# Fitting a nanobody to an acidic, tryptophan-rich surface

How can a binder cover oily side chains without stranding the charges beside them? This largely helical site on the colicin D immunity protein domain-containing protein of Synergistes jonesii mixes tryptophans, which favor burial, with aspartates and glutamates, which need water or polar partners.

The structures and binding effects described here may be plausible, but all are computed rather than measured.

Target sequence: MKTTPFGMKIMGLCRDALGGKLTAGGFQAAYDKIMQGDKDPDEWWSDWEDDEYMADLALAVENYEPNKAIRDSDDCGYLDDAGMMEAIEACYAKYQAAMQG

Starting nanobody (VHH): QVQLVESGGGLVQPGGSLRLSCAASGFTSDIFVMAWFRQAPGKEREGVSWLFLRDGGTTYVDSVKDRFTISRHNANNTVYLQMNMLKPEDTAIYYCAAKTLRREGDGAVVKSYWGQGTQVTVSS

Predicted complex (target, then binder):
């Protein structure tokens, strides 16, 4: 896993969510703001090509839907709050393992 | 076959305007971001603007803010770059790019796709 300023920001959000500072919805909102912020596009773009640890989290963010009626109306793999938190935990665990290896 | 095809480039005087188009074909609904990059002669490719498809969020590099606007036209995966108040330093080949994100097997996969580019020349 490559460690970049973008990746460090996202791992900080993961830590905050796991520590109770962010809800699943709060995590998604903060994640989106980082993705849409004024950052070096080449750095951001490269992270996605080389960082498989973050791809699962990115997919979880794309599939997170807090509205149960919407989740139940379509079988496209929506995540609820618990599913989002599980994805955050899995991503952070991979990050910690990669930092030690 | 997946394709990104740019059009709308050309020669324009300083202060002029151009509108670039990028048509995406052969993609499923797994594109999550579309972007414009540019590469001037002898320089590294740099990001210009990007558009996130889920929430419509847009971002611009500082050098083009207030002059360029990225947009899309409904649900057909076509994005535009409206370029106003063009300067000689905007001269470059402009590339459309897209990233897809989808589950493959037991993991998520990100793939990047690039168009062939369209030349923009700003000269008096």
């Amino acid at each position: 896993m490559k460690t970049t300023p973008f990746g460090m920001k996202i791992m900080g959000l993961c830590r905050d969510a796991l520590g109770g500072k962010l809800t699943a919805g709060g995590f998604q909102a903060a994640y989106d703001k980082i993705m849409q912020g004024d950052k070096d596009p080449d750095e951001w773009w490269s992270d996605w090509e080389d960082d498989e640890y973050m791809a699962d989290l990115a997919l979880a963010v794309e599939n997170y839907e807090p509205n149960k009626a919407i989740r139940d109306s379509d079988d496209c793999g929506y995540l609820d709050d618990a599913g989002m938190m599980e994805a955050i935990e899995a991503c952070y665990a991979k990050y910690q393992a990669a930092m030690q290896g | 076959q997946v394709q990104l095809v740019e059009s709308g480039g050309g020669l324009v005087q300083p202060g002029g305007s151009l509108r670039l188009s990028c048509a995406a074909s052969g993609f499923t609904s797994d594109i999550f971001v579309m972007a414009w990059f540019r590469q001037a002669p002898g320089k590294e490719r740099e990001g210009v603007s990007w558009l996130f498809l889920r929430d419509g969020g847009t971002t611009y590099v500082d050098s083009v803010k207030d002059r360029f606007t990225i947009s899309r036209h409904n649900a057909n995966n076509t994005v535009y770059l409206q370029m106003n108040m063009l300067k000689p330093e905007d001269t470059a080949i402009y590339y459309c790019a897209a990233k897809t994100l989808r589950r493959e097997g037991d993991g998520a996969v990100v793939k990047s796709y690039w168009g062939q580019g369209t030349q923009v020349t700003v000269s008096s």

Numbering runs sequentially along each chain, not by an antibody scheme, and CDR1 to CDR3 are the nanobody's binding loops. Residues belong to the binder unless identified as the target's. Each variant is compared with the reference, the best design so far, and its replacements carry forward only if it becomes the new reference.

## 1. Positions 50 and 52

Q: What happens with phenylalanine in place of Trp50 and aspartate in place of Phe52?

A: Predicted affinity is much lower. In the reference, these CDR2 rings rest on the target, Trp50 against its Pro41 and Phe52 against its Met35, Gln36 and Trp44. The variant has no reliable pose, perhaps because a carboxylate is costly to bury there.

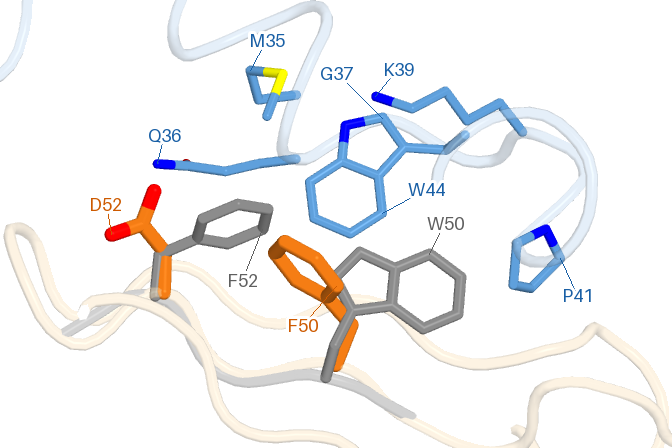
Phe50 and Asp52 overlaid on the reference pose near target Met35, Pro41 and Trp44, with old side chains gray, new ones orange and target residues blue. The close-ups each come from a single predicted structure, whose polar contacts are dashed; some don't hold up in repeat predictions, and the text doesn't count them.

## 2. Positions 54 and 98

Q: What about threonine in place of Arg54 and glycine in place of Ala98?

A: The pair is predicted to be severely damaging. Arg54 in CDR2 forms salt bridges with target Asp32 and Glu62, whereas Ala98 only grazes target Trp45. The variant's placement is uncertain, but short, uncharged threonine cannot supply those bridges.

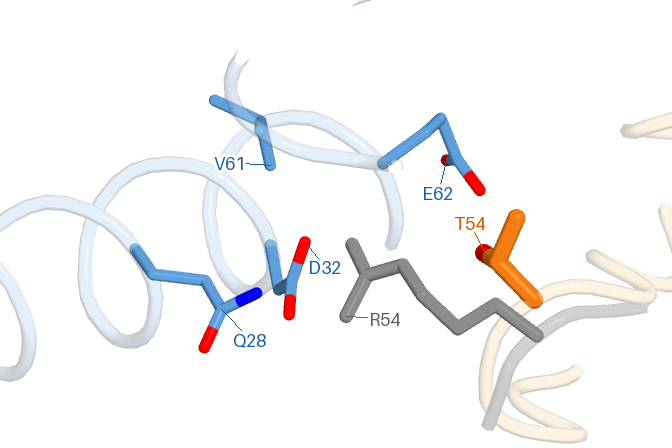
Thr54 overlaid on the reference pose near target Asp32 and Glu62.

## 3. Positions 52, 98, 103 and 107

Q: How does valine in place of each of Phe52, Ala98 and Gly107 fare, with lysine in place of Arg103?

A: The modelled interface deteriorates. Val52 keeps target Met35 but no longer reaches target Gln36 or Trp44, while the CDR3 replacements preserve their contacts. Losing the ring seems the likeliest cause, despite some new packing by Phe32 and Leu101.

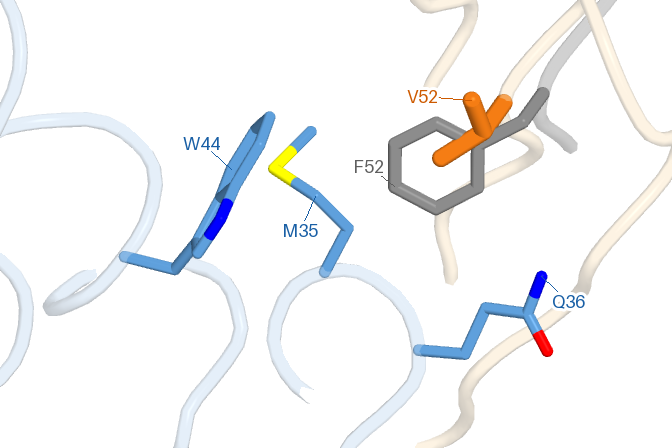
Valine in place of Phe52, beside target Met35, Gln36 and Trp44.

## 4. Positions 50, 54, 59 and 97

Q: What follows from arginine in place of Trp50, serine in place of Arg54, asparagine in place of Thr59 and glycine in place of Ala97?

A: Predicted affinity decreases sharply, and no dependable pose emerges. The replacements remove Arg54's charge and the side chains lying against target Pro41 (Trp50) and target Trp45 (Ala97). Any of these losses could contribute.

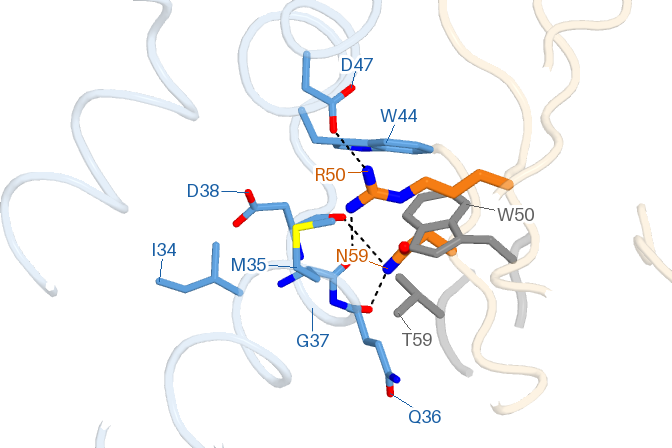
Replacements Arg50 and Asn59, with target Gln36, Gly37 and Trp44.

## 5. Positions 52, 54, 58 and 59

Q: What comes of methionine in place of Phe52, lysine in place of Arg54, glutamate in place of Thr58 and valine in place of Thr59?

A: This CDR2 set is predicted to be strongly deleterious. Its contacts cannot be assigned with confidence. Both threonines merely brush the target, so suspicion falls on the missing ring, the loss of arginine's forked tip and the extra acid near an acidic surface.

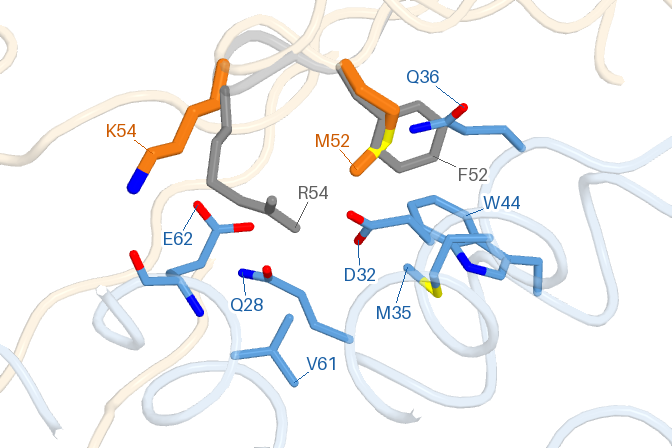
Lys54 and Met52 overlaid on the reference pose near target Asp32, Trp44 and Glu62.

## 6. Positions 33 and 57

Q: What is the effect of tyrosine in place of Val33 and glutamine in place of Gly57?

A: Predicted affinity is lower. Val33 in CDR1 sits against target Trp45, and Gly57 skims target Gln36. Larger side chains may crowd these spots, though the variant's pose is too uncertain to tell.

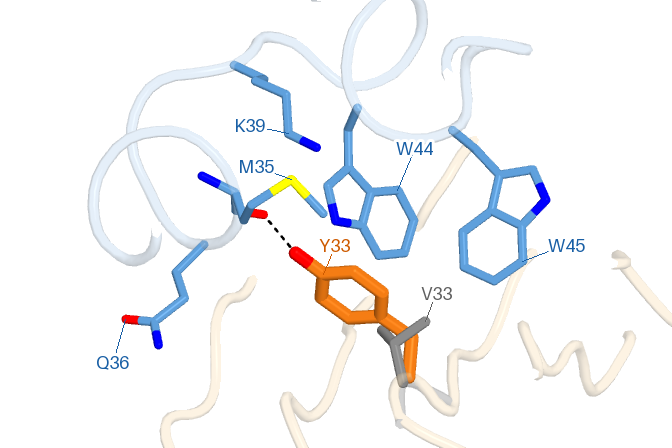
Tyrosine in place of Val33, with target Trp44 and Trp45.

## 7. Positions 101 and 103

Q: How does CDR3 respond to lysine in place of both Leu101 and Arg103?

A: The modelled interface deteriorates greatly, leaving no trustworthy pose. Leu101 ordinarily covers target Ala58, Leu59 and Glu62, and Arg103 also leans on target Leu59. Lysine at 101 probably suits this partly oily patch poorly, despite the nearby acid.

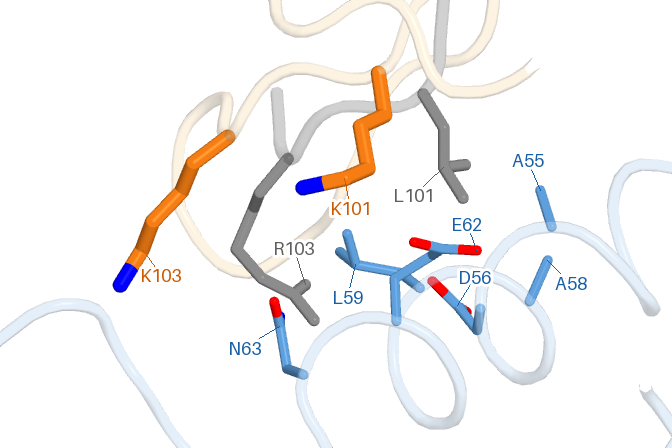
Lys101 and Lys103 overlaid on the reference pose near target Ala58, Leu59 and Glu62.

## 8. Positions 29 and 52

Q: What happens with proline in place of Ser29 and tryptophan in place of Phe52?

A: Predicted affinity increases, and this variant becomes the reference. Like phenylalanine, Trp52 meets target Met35, Gln36 and Trp44, but its broader ring may cover them better. Neither residue at 29 makes a lasting contact, although proline could stiffen CDR1. Either replacement may be responsible.

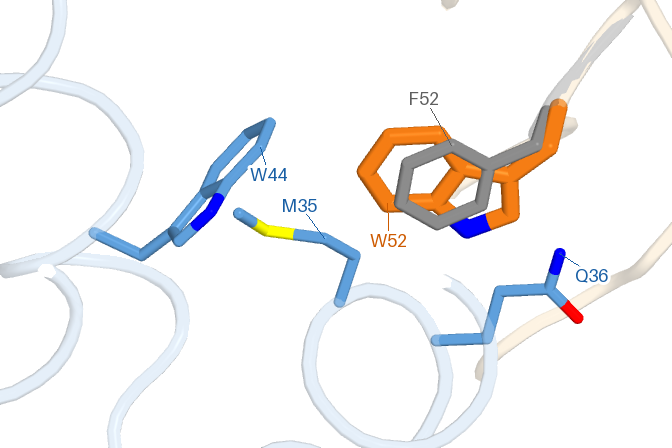
Tryptophan in place of Phe52, beside target Met35, Gln36 and Trp44.

## 9. Positions 32, 54, 98 and 108

Q: What about tyrosine in place of Phe32, glutamate in place of Arg54, valine in place of Ala98 and serine in place of Ala108?

A: Together they are predicted to be highly damaging, with no reliable pose. Glu54 would face target Asp32 and Glu62, plausibly turning attraction into repulsion. Serine might also disturb Ala108's fit against target Ala55, Asp56 and Leu59.

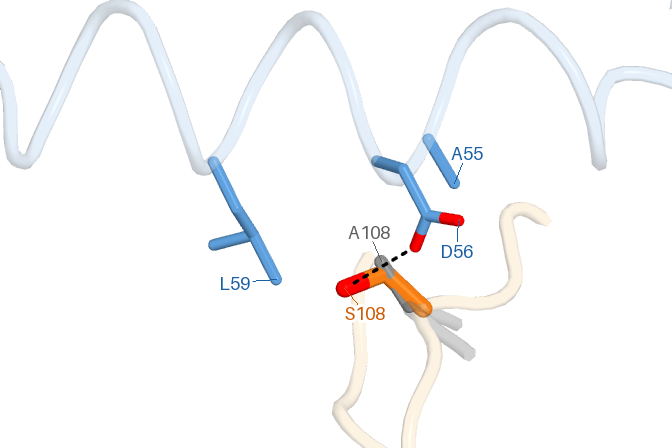
Serine in place of Ala108, with target Ala55, Asp56 and Leu59.

## 10. Positions 102 and 110

Q: How do asparagine in place of Arg102 and leucine in place of Val110 fare?

A: Predicted affinity decreases. Asn102 gives up a glancing contact with target Leu59, while Leu110 retains valine's contacts with target Trp48 and Ala55. These differences explain little, though losing a positive charge may matter against an acidic target.

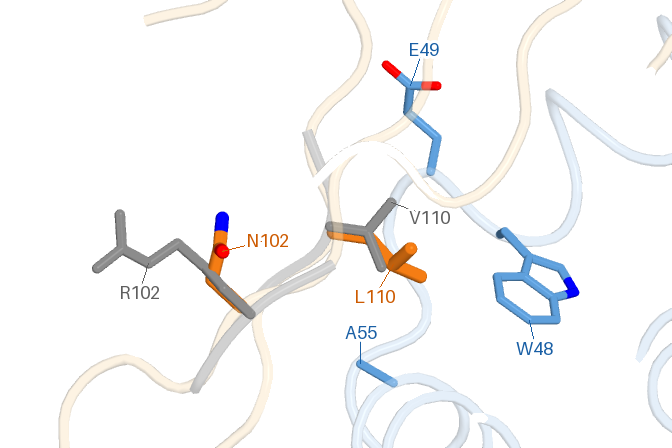
Replacements Leu110 and Asn102, with target Trp48 and Ala55.

## 11. Position 50

Q: What does leucine in place of Trp50 do?

A: It is predicted to be advantageous and joins the reference. Trp50 lies against target Pro41 and Trp45; leucine keeps both and adds target Trp44. Thr59 shifts its hydrogen bond from the backbone of target Gln36 to that of target Lys39, while Lys99 loses its bond to target Trp45's backbone. The smaller hydrophobic side chain may let the surfaces settle together better.

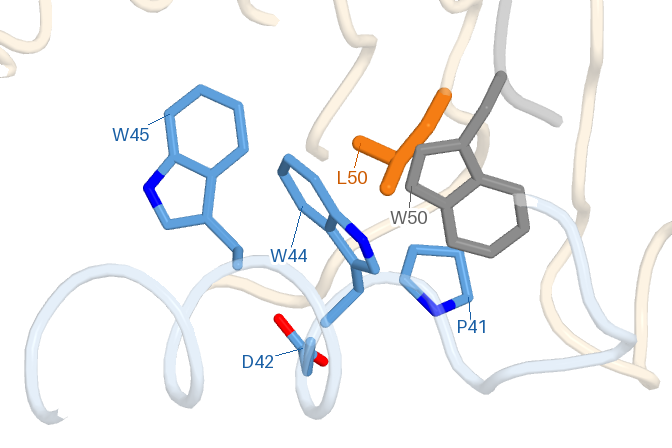
Leucine in place of Trp50, beside target Pro41, Trp44 and Trp45.

## 12. Positions 32, 33, 55 and 102

Q: What follows from leucine in place of Phe32, asparagine in place of Val33, glutamate in place of Asp55 and glutamine in place of Arg102?

A: Predicted affinity is far lower. Both CDR1 positions lose their hold on target Trp44. Glu55 drops the hydrogen bond to target Gln36 and presses against like-charged target Asp32, and Leu50 leaves target Pro41. Poorer packing and repulsion probably combine.

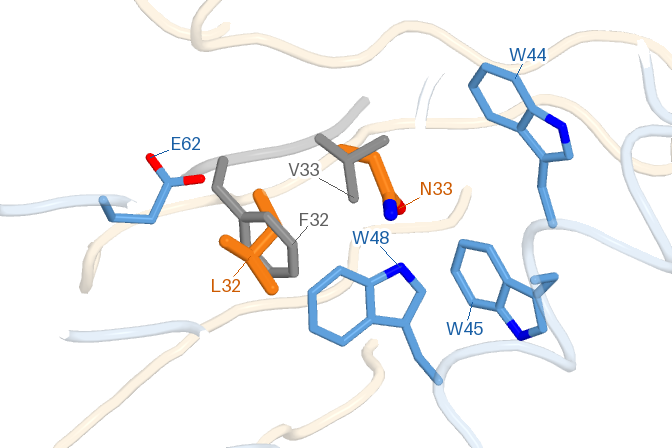
Replacements Leu32 and Asn33, with target Trp44, Trp45 and Trp48.

## 13. Positions 33, 54, 59 and 97

Q: What comes of leucine in place of Val33, tyrosine in place of Thr59 and isoleucine in place of both Arg54 and Ala97?

A: The modelled interface deteriorates severely, and the binder's position becomes unclear. Isoleucine cannot form Arg54's salt bridges. Added bulk may also upset Thr59's hydrogen bond and the packing around target Trp44 and Trp45.

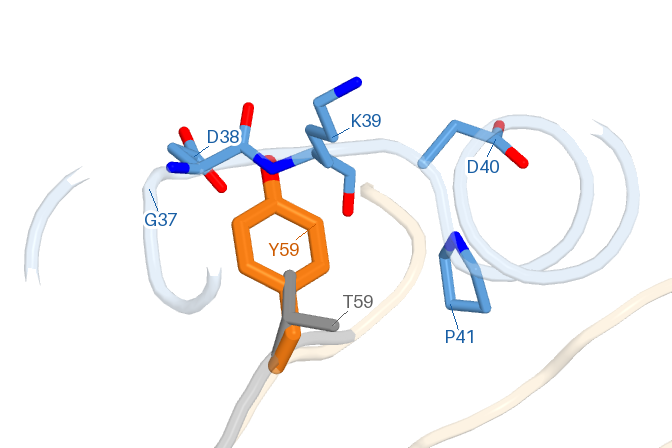
Tyr59 overlaid on the reference pose near target Asp38, Lys39 and Pro41.

## 14. Positions 32 and 54

Q: What is the effect of leucine in place of Phe32 and isoleucine in place of Arg54?

A: The pair is predicted to be highly deleterious. No convincing pose remains once the ring against target Trp44, Trp48 and Glu62 and the charge bridging target Asp32 and Glu62 are gone. Hydrophobicity alone appears insufficient at one or both positions.

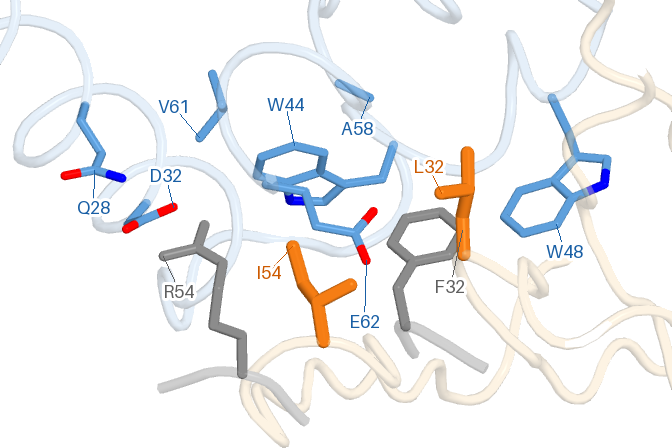
Replacements Ile54 and Leu32, with target Asp32, Trp48 and Glu62.

## 15. Positions 54, 58, 102 and 103

Q: What happens with lysine in place of Arg54, asparagine in place of Thr58, phenylalanine in place of Arg102 and proline in place of Arg103?

A: Predicted affinity decreases steeply. Lys54 pairs with target Asp32 but loses target Glu62, suggesting that arginine's broad guanidinium group is better at spanning both. CDR3 also sheds positive charge, and Leu50 parts from target Pro41, so the cause may be shared.

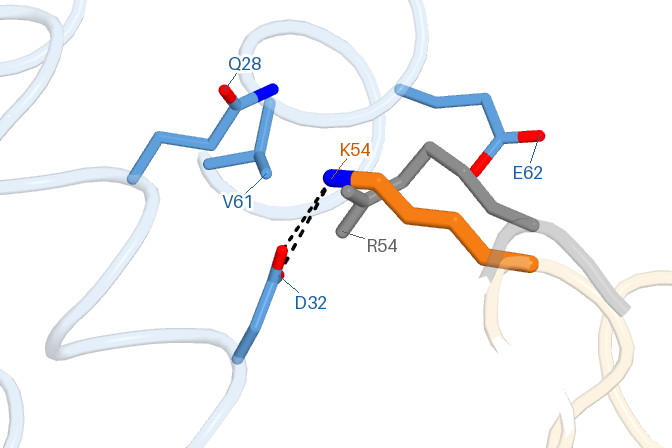
Lysine in place of Arg54, with target Asp32 and Glu62.

## 16. Positions 32, 55, 57 and 107

Q: What about tyrosine in place of Phe32, asparagine in place of Asp55, alanine in place of Gly57 and serine in place of Gly107?

A: The set is predicted to be beneficial, giving a new reference. Asn55 keeps the hydrogen bond to target Gln36 without holding a negative charge near target Asp32. Ala57 packs against target Gln36, which glycine only skims, while Tyr32 and Ser107 keep their predecessors' contacts. Elsewhere, Arg103 gains a salt bridge to target Asp56, and Trp52 loses target Met35. Reduced repulsion and added packing are plausible explanations, but no replacement is tested alone.

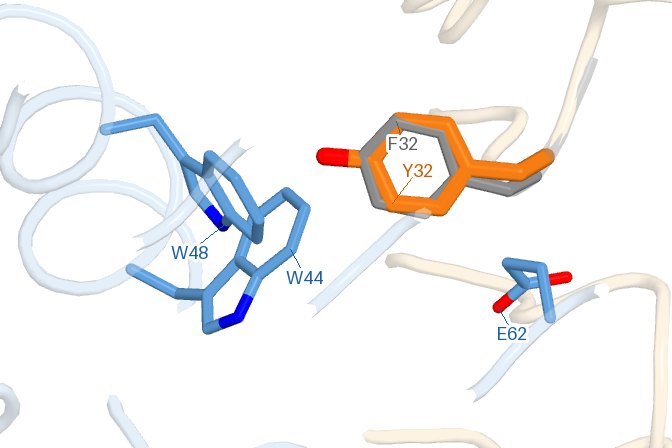
Tyrosine in place of Phe32, beside target Trp44, Trp48 and Glu62.

## 17. Positions 30 and 110

Q: How do glycine in place of Asp30 and leucine in place of Val110 fare?

A: They are predicted to be neutral, so the reference stands. Position 30 has no persistent partner, and either side chain at 110 meets target Trp48. This hints that Asn102, more than Leu110, lies behind the decline in variant 10.

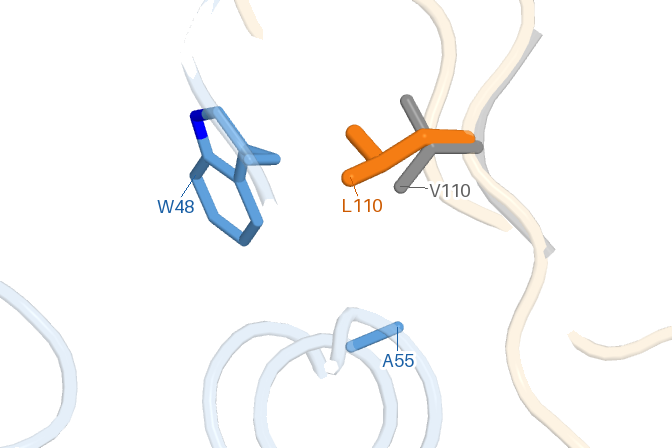
Leucine in place of Val110, with target Trp48 and Ala55.

## 18. Positions 52 and 112

Q: What follows from leucine in place of Trp52 and isoleucine in place of Ser112?

A: Predicted affinity is much lower, and the pose shifts. Leu52 trades target Gln36 and Trp44 for target Asp32, while Tyr32 loses target Trp44 and Trp48. New Thr59 contacts apparently cannot compensate. Position 112 makes only slight contact either way, suggesting that the ring at 52 helps seat the binder.

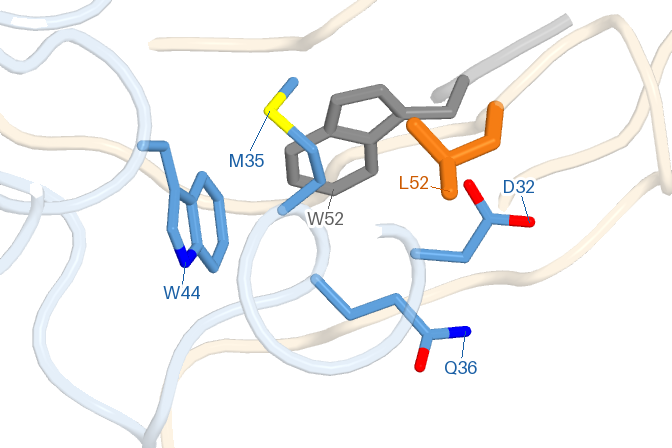
Leucine in place of Trp52, with target Asp32, Gln36 and Trp44.

## 19. Position 106

Q: What does glutamate in place of Asp106 do?

A: It is predicted to be tolerated, without gain, and the reference is unchanged. Either acid in this CDR3 position only grazes target Asp56, so the extra length probably matters little.

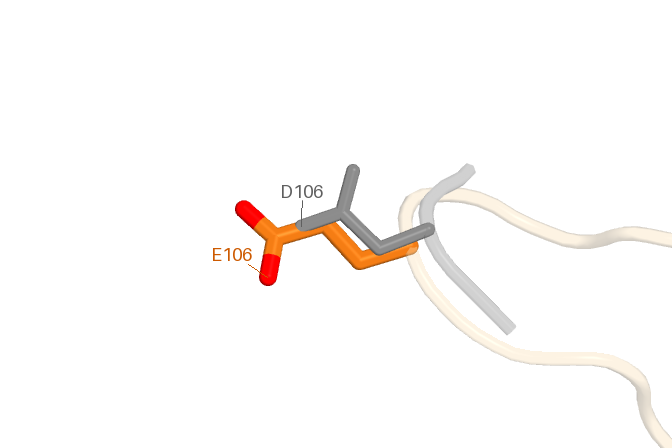
Glutamate in place of Asp106, with no target residue close enough to draw.

## What this target wants

The best design is variant 16, with far higher predicted affinity than the start and a confidently modelled interface. It carries Pro29, Tyr32, Leu50, Trp52, Asn55, Ala57 and Ser107.

Final sequence: QVQLVESGGGLVQPGGSLRLSCAASGFTPDIYVMAWFRQAPGKEREGVSLLWLRNGATTYVDSVKDRFTISRHNANNTVYLQMNMLKPEDTAIYYCAAKTLRREGDSAVVKSYWGQGTQVTVSS

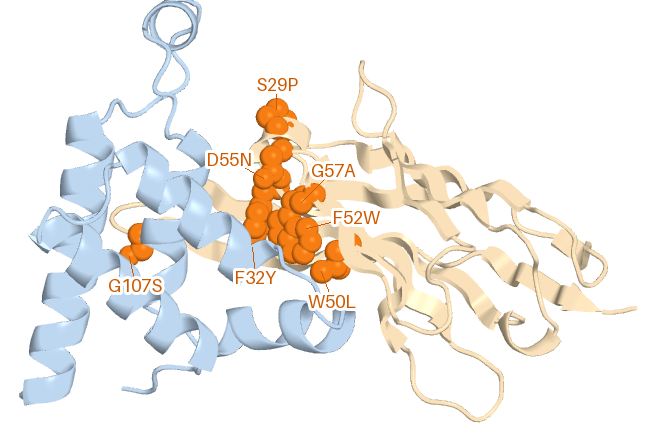
The final complex, with the target pale blue, the binder pale orange and side chains differing from the start as orange spheres.

The predictions favor fitted hydrophobic cover for the target's tryptophans. Aromatic rings at binder positions 32 and 52, with compact Val33 and Leu50, surround target Trp44. Tyr32 and Val110 cover target Trp48, while Ala35, Ala97, Lys99 and framework Phe37 and Trp114 meet target Trp45. Nonpolar Leu101 and small Ala108 suit the patch around target Leu59.

Around this core, the models favor arginine at 54 to bridge target Asp32 and Glu62, and a neutral hydrogen-bonding residue at 55 for target Gln36. Lys65 and Arg103 pair with target Asp38 and Asp56, respectively, and Thr59 bonds to the target's backbone.

The predictions argue against replacing Arg54, removing the ring at 52, putting acids at 52, 54 or 55, or making 33 or 101 polar. These cautions are inferred from combined replacements; only Leu50 shows a predicted benefit in isolation.